Mutating a nanobody against a LysM domain-containing protein

The nanobody covered a largely helical surface of a LysM domain-containing protein from Selenomonadaceae. A tryptophan, an isoleucine, a phenylalanine and a tyrosine formed a hydrophobic patch there, bordered by charged and polar side chains. All structures and binding effects described here were computed, and none was measured.

Target sequence: MVGIAAISIGLTSRPAADTHLVEITYTVQPGDTWWSIVEHFRDMDADDRYIFDYKHEMEQLNGGIDTGNLTPGQTLRIQYRAKN

Starting nanobody: EVQLVESGGGLVEAGGSLRLSCVASGLTFSDYFLAWFRQVPGQEREFVSHISPSGRHTYYADSVKGRFTISRDNAKNAMYLQMNELKPDDTAVYYCAALDPDLDSSRPEEGYLFWGQGTQVTVSS

Predicted complex (target, then binder):
């Protein structure tokens, strides 16, 4: 309810929303590890989240995935916040 | 056989500096999140700092922030801890550790699989 009026959050807060959420489908490449993927997208993420929190969020986003056994060609959902 | 070997510890006066090194064999550091921990006898092991596999993400305990700098050289299979402005409270055995790359948790402090034997740092007042 307030979420729509929170476009009106601009009424009470500054643009904590100088960013927008991006979601992509990432295709695992040969040589990728979960850490290499996490670090890459954390570097793009406009939020300054602790990398283990970010890693955990990406693991939750890809629930049921065995991140220790990534296969080239496998697809993963990846989210990060980009600057407007 | 995995071995992590710390070096560079010693006795130093308060305000001084030391640089610790950790070199691995049987394990390729570039695949691992790495950390320094320290322990005073009779106390729990304390997180000091950790560094991501690429070296681009570093984190420090509040007690050392601004004084210690973690780094790594993946080509040499090595990690370092530059310790400046040392205080007597920094006296401890310092351990190099490598994190389980398959850890599925936001609490990394409990997921370190490989540990060195430790190197003693003693800071005199």
């Amino acid at each position: 309810m307030v979420g729509i009026a929170a476009i009106s959050i601009g009424l009470t807060s500054r643009p904590a929303a100088d960013t927008h959420l991006v979601e992509i489908t990432y295709t695992v490449q040969p040589g990728d590890t979960w850490w290499s993927i996490v670090e890459h997208f954390r570097d793009m993420d406009a939020d300054d989240r602790y990398i283990f929190d970010y890693k955990h969020e990406m693991e939750q986003l890809n629930g049921g995935i065995d991140t220790g056994n990534l296969t080239p060609g496998q697809t993963l959902r990846i989210q990060y916040r980009a600057k407007n | 056989e995995v071995q992590l070997v710390e070096s560079g510890g010693g006795l130093v006066e308060a305000g001084g500096s030391l640089r610790l090194s950790c070199v691995a064999s049987g394990l390729t550091f570039s695949d691992y999140f790495l950390a320094w921990f320290r322990q005073v006898p009779g106390q729990e092991r304390e997180f000091v700092s950790h560094i991501s596999p690429s070296g681009r993400h570093t984190y420090y305990a509040d007690s050392v922030k601004g004084r210690f700098t973690i780094s790594r050289d993946n080509a040499k299979n090595a990690m370092y801890l530059q310790m400046n402005e040392l205080k007597p409270d920094d006296t401890a055995v310092y351990y190099c550790a490598a994190l389980d790359p398959d850890l599925d948790s936001s609490r990394p402090e409990e997921g370190y699989l490989f540990w060195g034997q430790g190197t003693q740092v003693t800071v005199s007042s």

Residues are numbered sequentially along each chain, without an antibody numbering scheme. All mutations were in the nanobody, and each mutant was compared with the working design, meaning the best sequence up to that point.

1. Pro53Leu/Pro101Phe/Glu109Tyr was predicted to be severely damaging. In the starting nanobody, Pro53 of CDR2 rested against target Trp35, Pro101 of CDR3 only grazed that ring, and Glu109 had no lasting contact. The mutant could not be placed reliably on the target, so there were no new contacts to examine. Replacing two prolines with bulkier residues may have loosened the loops or crowded the tryptophan, but no single mutation could be blamed.

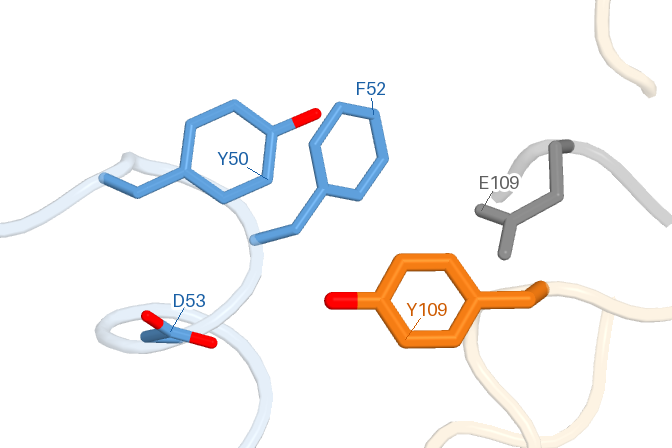
Glu109Tyr near target Tyr50, Phe52 and Asp53, with the mutant overlaid on the earlier pose (old side chain gray, new one orange, target residues blue). Each close-up shows one of several predicted models, with close polar atoms joined by dashes; the text counts only contacts that most of the models share.

2. Pro53Leu/Pro101Leu also scored far below the starting design. Again both prolines near target Trp35 were gone, and again no dependable binding pose emerged. Since Glu109 was untouched, losing the pose did not require a change there. Which proline mattered more remained open.

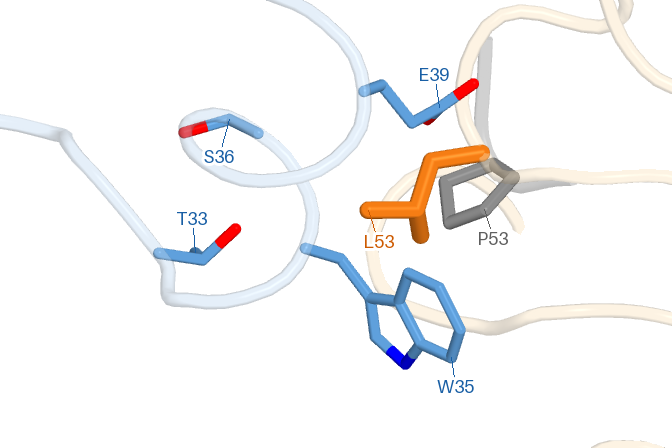
Pro53Leu, overlaid on the earlier pose, with target Thr33, Trp35, Ser36 and Glu39.

3. With His50Ile/Ser52His/Pro101Met, computed binding went down sharply. The nanobody's His50 had hydrogen-bonded to target Tyr50 and leaned against both that ring and target Phe52, while its Ser52 had hydrogen-bonded to target Glu39. Isoleucine has no side-chain hydrogen-bonding group, and histidine needs much more room than serine. Either could have upset CDR2, but the pose was too uncertain to tell, and the CDR3 methionine might have contributed.

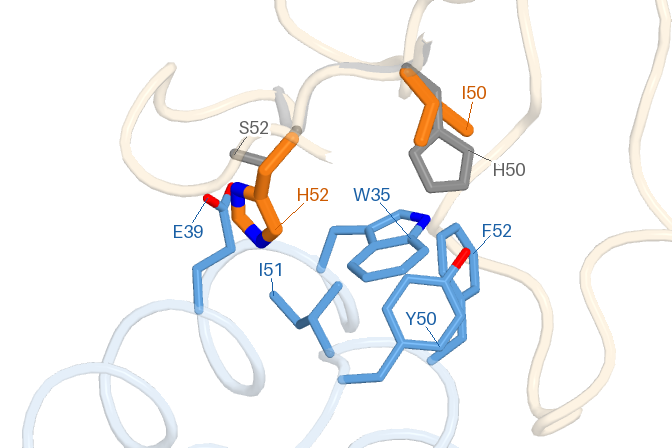
His50Ile and Ser52His, overlaid on the earlier pose, with target Trp35, Glu39, Tyr50, Ile51 and Phe52.

4. Leu99Phe/Asp102Glu/Pro108Ser, all in CDR3, scored below the starting design. Phe99 lay against target Phe52 as the leucine had, but Ser108 gave up the proline's contact with that ring. Glu102 made a hydrogen bond to target Thr67, where the shorter aspartate had only brushed target Gly68. Elsewhere, nanobody Asp104 gained a salt bridge to target Lys55, while nanobody Leu103 lost its backbone hydrogen bond to that lysine and Pro53 left target Trp35. The new polar contacts apparently did not make up for these losses.

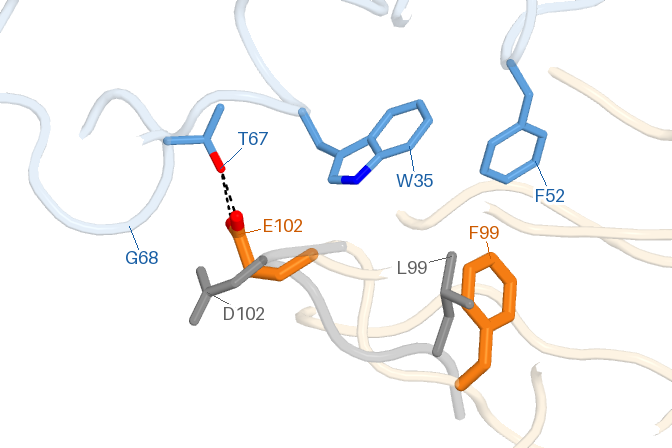
Leu99Phe and Asp102Glu with target Trp35, Phe52, Thr67 and Gly68.

5. Ser52Pro/Asp102Glu was predicted to be highly damaging, and its placement on the target was unreliable. Proline removed the hydroxyl that had bonded to target Glu39 and would also have constrained the CDR2 backbone. Glu102 had been compatible with a defined pose in mutant 4, which made the proline the likelier culprit, though it was not tested alone.

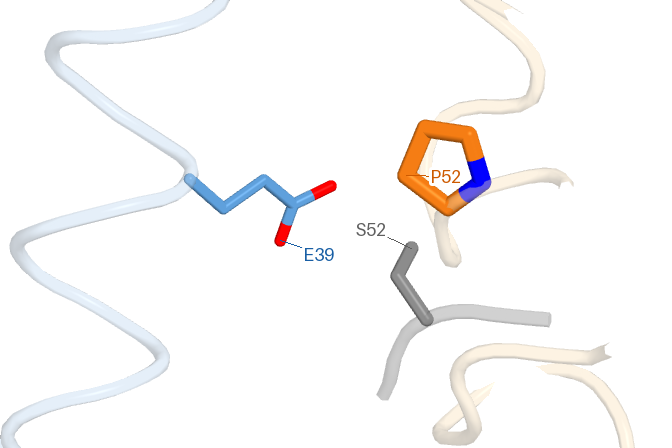
Ser52Pro beside target Glu39.

6. Leu34Met was predicted to be tolerated, scoring about level with the starting design. Neither side chain at this CDR1 position made a persistent contact with the target, and both are hydrophobic and similar in size. Nanobody His50 lost its packing against target Tyr50 at no evident cost. With nothing gained, the mutation was not kept.

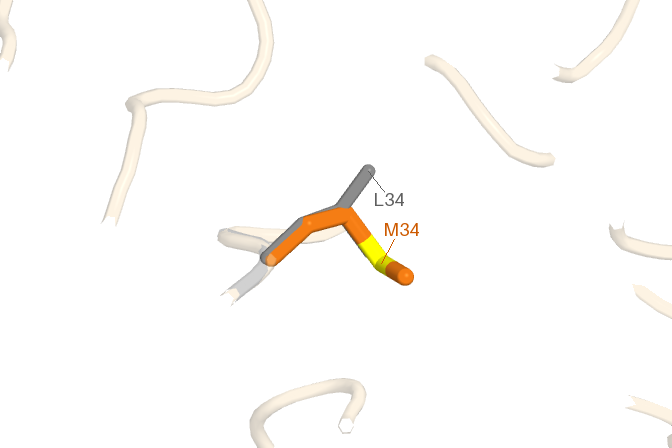
Leu34Met, with the old nanobody overlaid on the new pose and no target residue close enough to draw.

7. Phe33Leu/Ser105Asp/Glu109Pro raised computed binding and became the working design. Leu33 in CDR1 kept the phenylalanine's contacts with target Trp35 and Phe52 but no longer reached Ile51. Position 105 shifted from a glancing contact with target Lys55 to one with Phe52, and position 109 stayed off the target.

The gains appeared elsewhere in CDR3: the Pro101 backbone hydrogen-bonded to target Lys55, and Asp104 formed a salt bridge with Lys55 and a hydrogen bond with target His56. In CDR2, His50 lost its bond to target Tyr50, and Tyr59 let go of target Ile51. This suggested a better-seated CDR3, without showing which mutation was responsible.

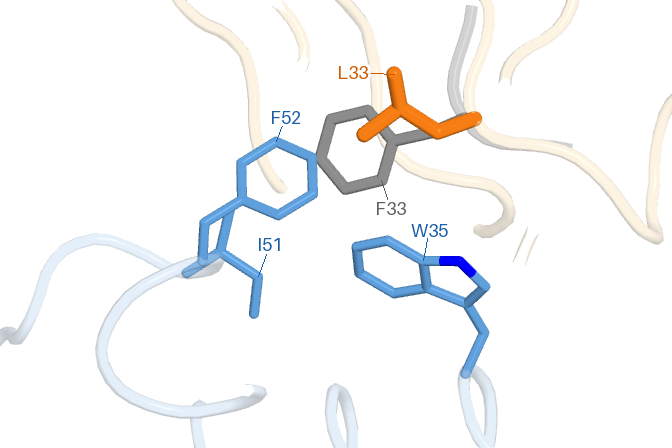
Phe33Leu with target Trp35, Ile51 and Phe52.

8. For Leu99Gly/Asp105Ser, computed binding fell a long way. Glycine left nothing to fill the leucine's place against target Phe52, while Ser105 skimmed that ring much as the aspartate had. All three CDR3 bonds to target Lys55 and His56 gained in mutant 7 disappeared. Nanobody His50 recovered its bond to target Tyr50, and the Pro101 backbone found one to target Trp35, but these were evidently not enough. Lost hydrophobic packing and a shifted loop were both plausible causes.

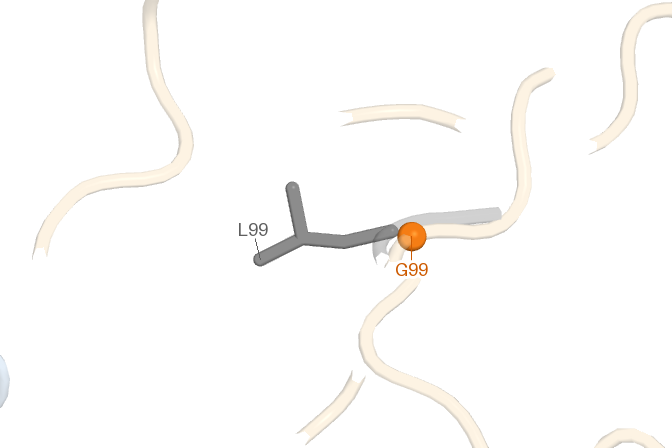
Leu99Gly, with the old nanobody overlaid on the new pose and no target residue within drawing range.

9. Thr58Pro/Pro101Leu scored well below the working design, a large loss. Leu101 settled against target Trp35, but the backbone bond from this position to target Lys55 was gone, and nanobody Asp104 lost both its salt bridge to Lys55 and its packing against target His56. Position 58 had no stable target contact before or after, although a proline there might have strained the strand leaving CDR2. Extra contact with the tryptophan did not rescue the pair.

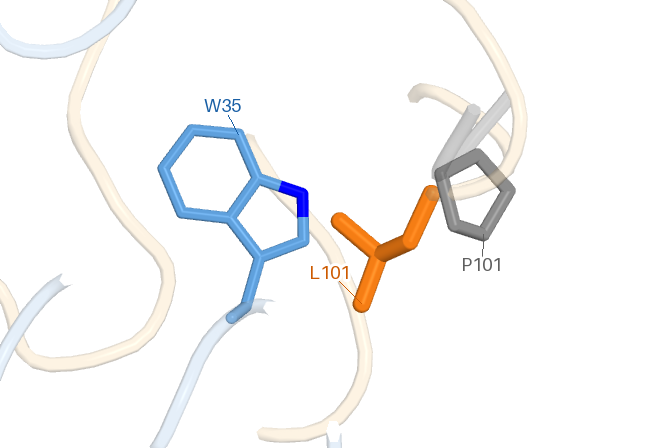
Pro101Leu beside target Trp35.

10. Ser106Gly was predicted to be advantageous and joined the working design. The serine had been lying against target Phe52, whereas glycine made only faint contact with Phe52 and Tyr50. Meanwhile, nanobody His50 regained its hydrogen bond to target Tyr50, and nanobody Arg107 came to rest against the same tyrosine. Removing the side chain probably gave CDR3 the room or backbone freedom to fit around these aromatic rings.

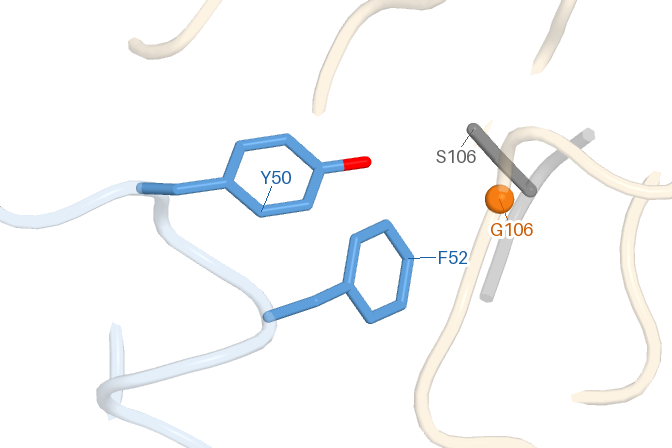
Ser106Gly with target Tyr50 and Phe52.

11. Pro53Leu on its own sent computed binding steeply down. The proline had sat against target Trp35, and with leucine no trustworthy pose was found. This mutation could therefore have been enough to explain mutants 1 and 2. Both side chains are hydrophobic, so what counted was probably proline's compact shape or its hold on the CDR2 turn, between two serines that bonded to target Glu39.

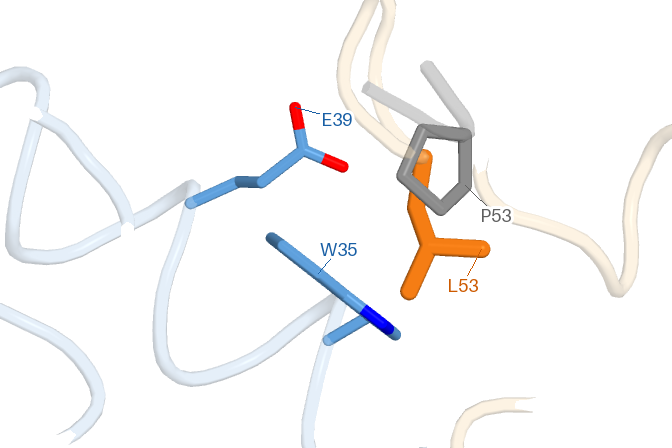
Pro53Leu, overlaid on the earlier pose, with target Trp35 and Glu39.

12. Asp105Ser, a return to the starting residue, was predicted to be very damaging. The aspartate had only lightly touched target Tyr50 and Phe52, and the serine kept just the light contact with Phe52. Next door, nanobody Asp104 lost its hydrogen bond to target His56, as in mutant 8. These modest changes did not fully explain so large a drop, though the carboxylate may have helped to shape CDR3. The result also meant that mutant 8 could not be blamed on Leu99Gly alone.

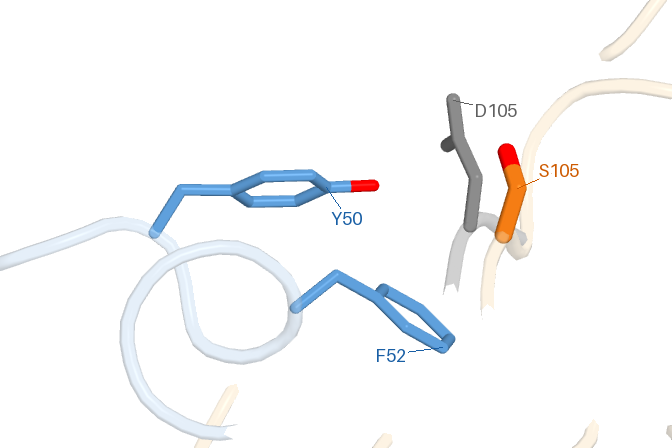
Asp105Ser with target Tyr50 and Phe52.

13. Arg56Lys scored below the working design. Both versions of this CDR2 residue formed a salt bridge with target Asp43, so the contacts offered no explanation. Arginine's broad guanidinium group can engage a carboxylate through two hydrogen bonds, which may have suited this spot better than lysine's single amino group.

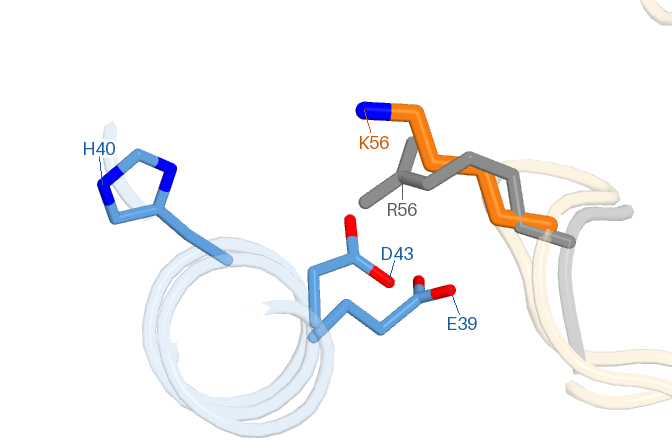
Arg56Lys with target Glu39, His40 and Asp43.

14. Computed binding went down with Leu33Phe/His50Lys/Asp102Glu. Phe33 reached target Ile51 again, nanobody Tyr59 recovered its packing and hydrogen bond there, and Lys50 reproduced the histidine's contacts with target Tyr50 and Phe52. CDR3 fared less well. Asp102 had by then been hydrogen-bonding to target Thr67, and glutamate lost that bond. Nanobody Leu103 also lost its backbone bond to target Lys55, Asp104 moved off target His56, and Arg107 left target Tyr50. Contact with Ile51 seemed a poor exchange for these, although the three mutations could not be separated.

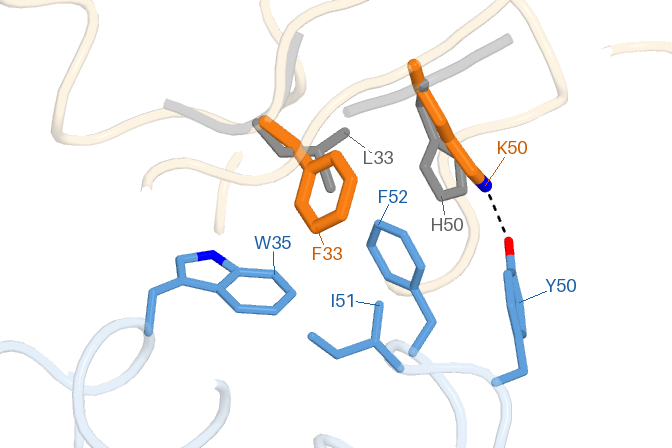
His50Lys and Leu33Phe with target Trp35, Tyr50, Ile51 and Phe52.

15. Leu34Met/Pro101Lys scored above the working design, and both mutations were carried forward. Met34 stayed clear of the target. Lys101 brushed target Trp35 and Lys55 as the proline had, but no longer touched Thr67. The backbone of nanobody Gly106 gained a hydrogen bond to target Tyr50, while Asp104 lost its salt bridge to target Lys55. Leu34Met had been neutral alone, which hinted at the lysine, but that test had used an earlier background. Any benefit was probably indirect, through the shape of the loop.

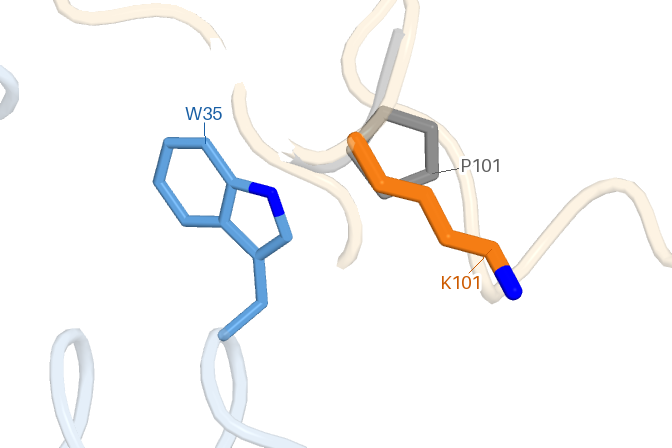
Pro101Lys beside target Trp35.

16. Ser54Ala was predicted to be strongly damaging. This CDR2 serine had held target Glu39 through both its backbone and its hydroxyl, and alanine kept only the backbone bond. Nanobody His57 also rearranged, swapping its bond to the Glu39 side chain for one to that residue's backbone and moving against target Arg42 and Asp43. Deleting one hydroxyl thus cost the glutamate two hydrogen bonds, a likely reason for the heavy penalty, since a partly buried carboxylate needs donors around it.

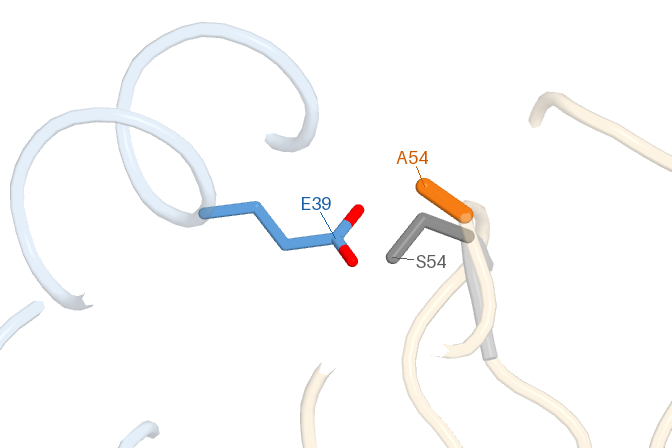
Ser54Ala beside target Glu39.

17. Asp31Tyr/Tyr59Arg/Asp104Asn scored far below the working design. Tyr31 in CDR1 turned a marginal contact with target Thr33 into proper packing, and Arg59 lay against target Tyr50 as the tyrosine had. Asn104 removed a negative charge close to target Glu59 and hydrogen-bonded to target His56. However, nanobody Asp105 and Gly106 both lost hydrogen bonds to target Tyr50, and nanobody Ser52 lost its packing against target Glu39. Those losses may have outweighed the local gains, with no way to assign them to one mutation.

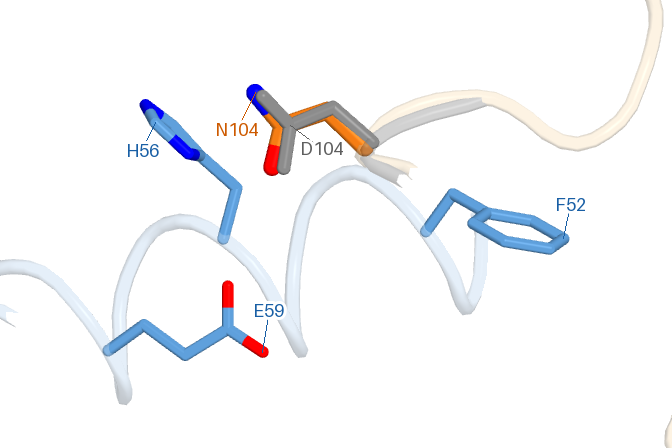
Asp104Asn with target Phe52, His56 and Glu59.

The best design overall was mutant 15, which carried Phe33Leu/Leu34Met/Pro101Lys/Ser105Asp/Ser106Gly/Glu109Pro. Its predicted binding was far better than that of the starting nanobody, and its interface was modelled with confidence.

Final nanobody: EVQLVESGGGLVEAGGSLRLSCVASGLTFSDYLMAWFRQVPGQEREFVSHISPSGRHTYYADSVKGRFTISRDNAKNAMYLQMNELKPDDTAVYYCAALDKDLDDGRPPEGYLFWGQGTQVTVSS

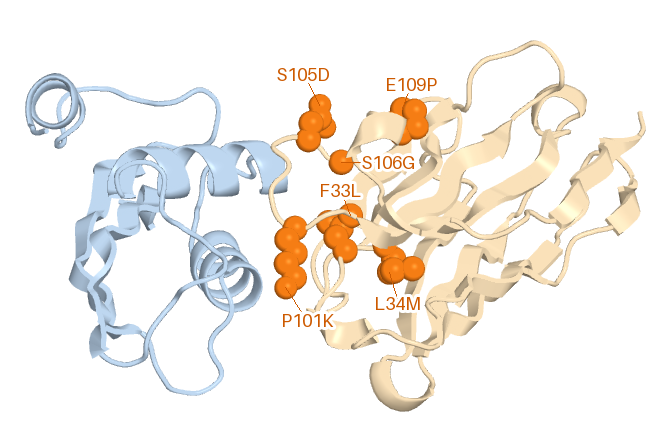
The final complex, with the target in pale blue, the nanobody in pale orange and the side chains that differ from the start as orange spheres.

At the target's acidic edge, the predictions favored an intact CDR2: Ser52, Ser54 and His57 hydrogen-bonding to target Glu39, and Arg56 paired with target Asp43. Over the hydrophobic patch, the favored design placed Pro53 against target Trp35, Leu33 against Trp35 and Phe52, and Leu99 against Phe52, though only the proline was tested singly.

Target Tyr50 gathered polar partners, with hydrogen bonds from nanobody His50, Asp105 and the Gly106 backbone, plus packing from Tyr59 and Arg107. Here the predictions preferred aspartate at 105 and glycine at 106 to serine. CDR3 was further held by Asp102 at target Thr67 and the Leu103 backbone at target Lys55.

The clearest changes to avoid, each predicted to be damaging alone, were Pro53Leu, Ser54Ala, Asp105Ser and, less severely, Arg56Lys. Mutants that replaced Ser52 or lengthened Asp102 also scored lower, though always alongside other mutations. Overall, the predictions favored keeping the hydrogen bonds around target Glu39 and letting CDR3 fit closely around target Tyr50 over adding bulk against the hydrophobic patch.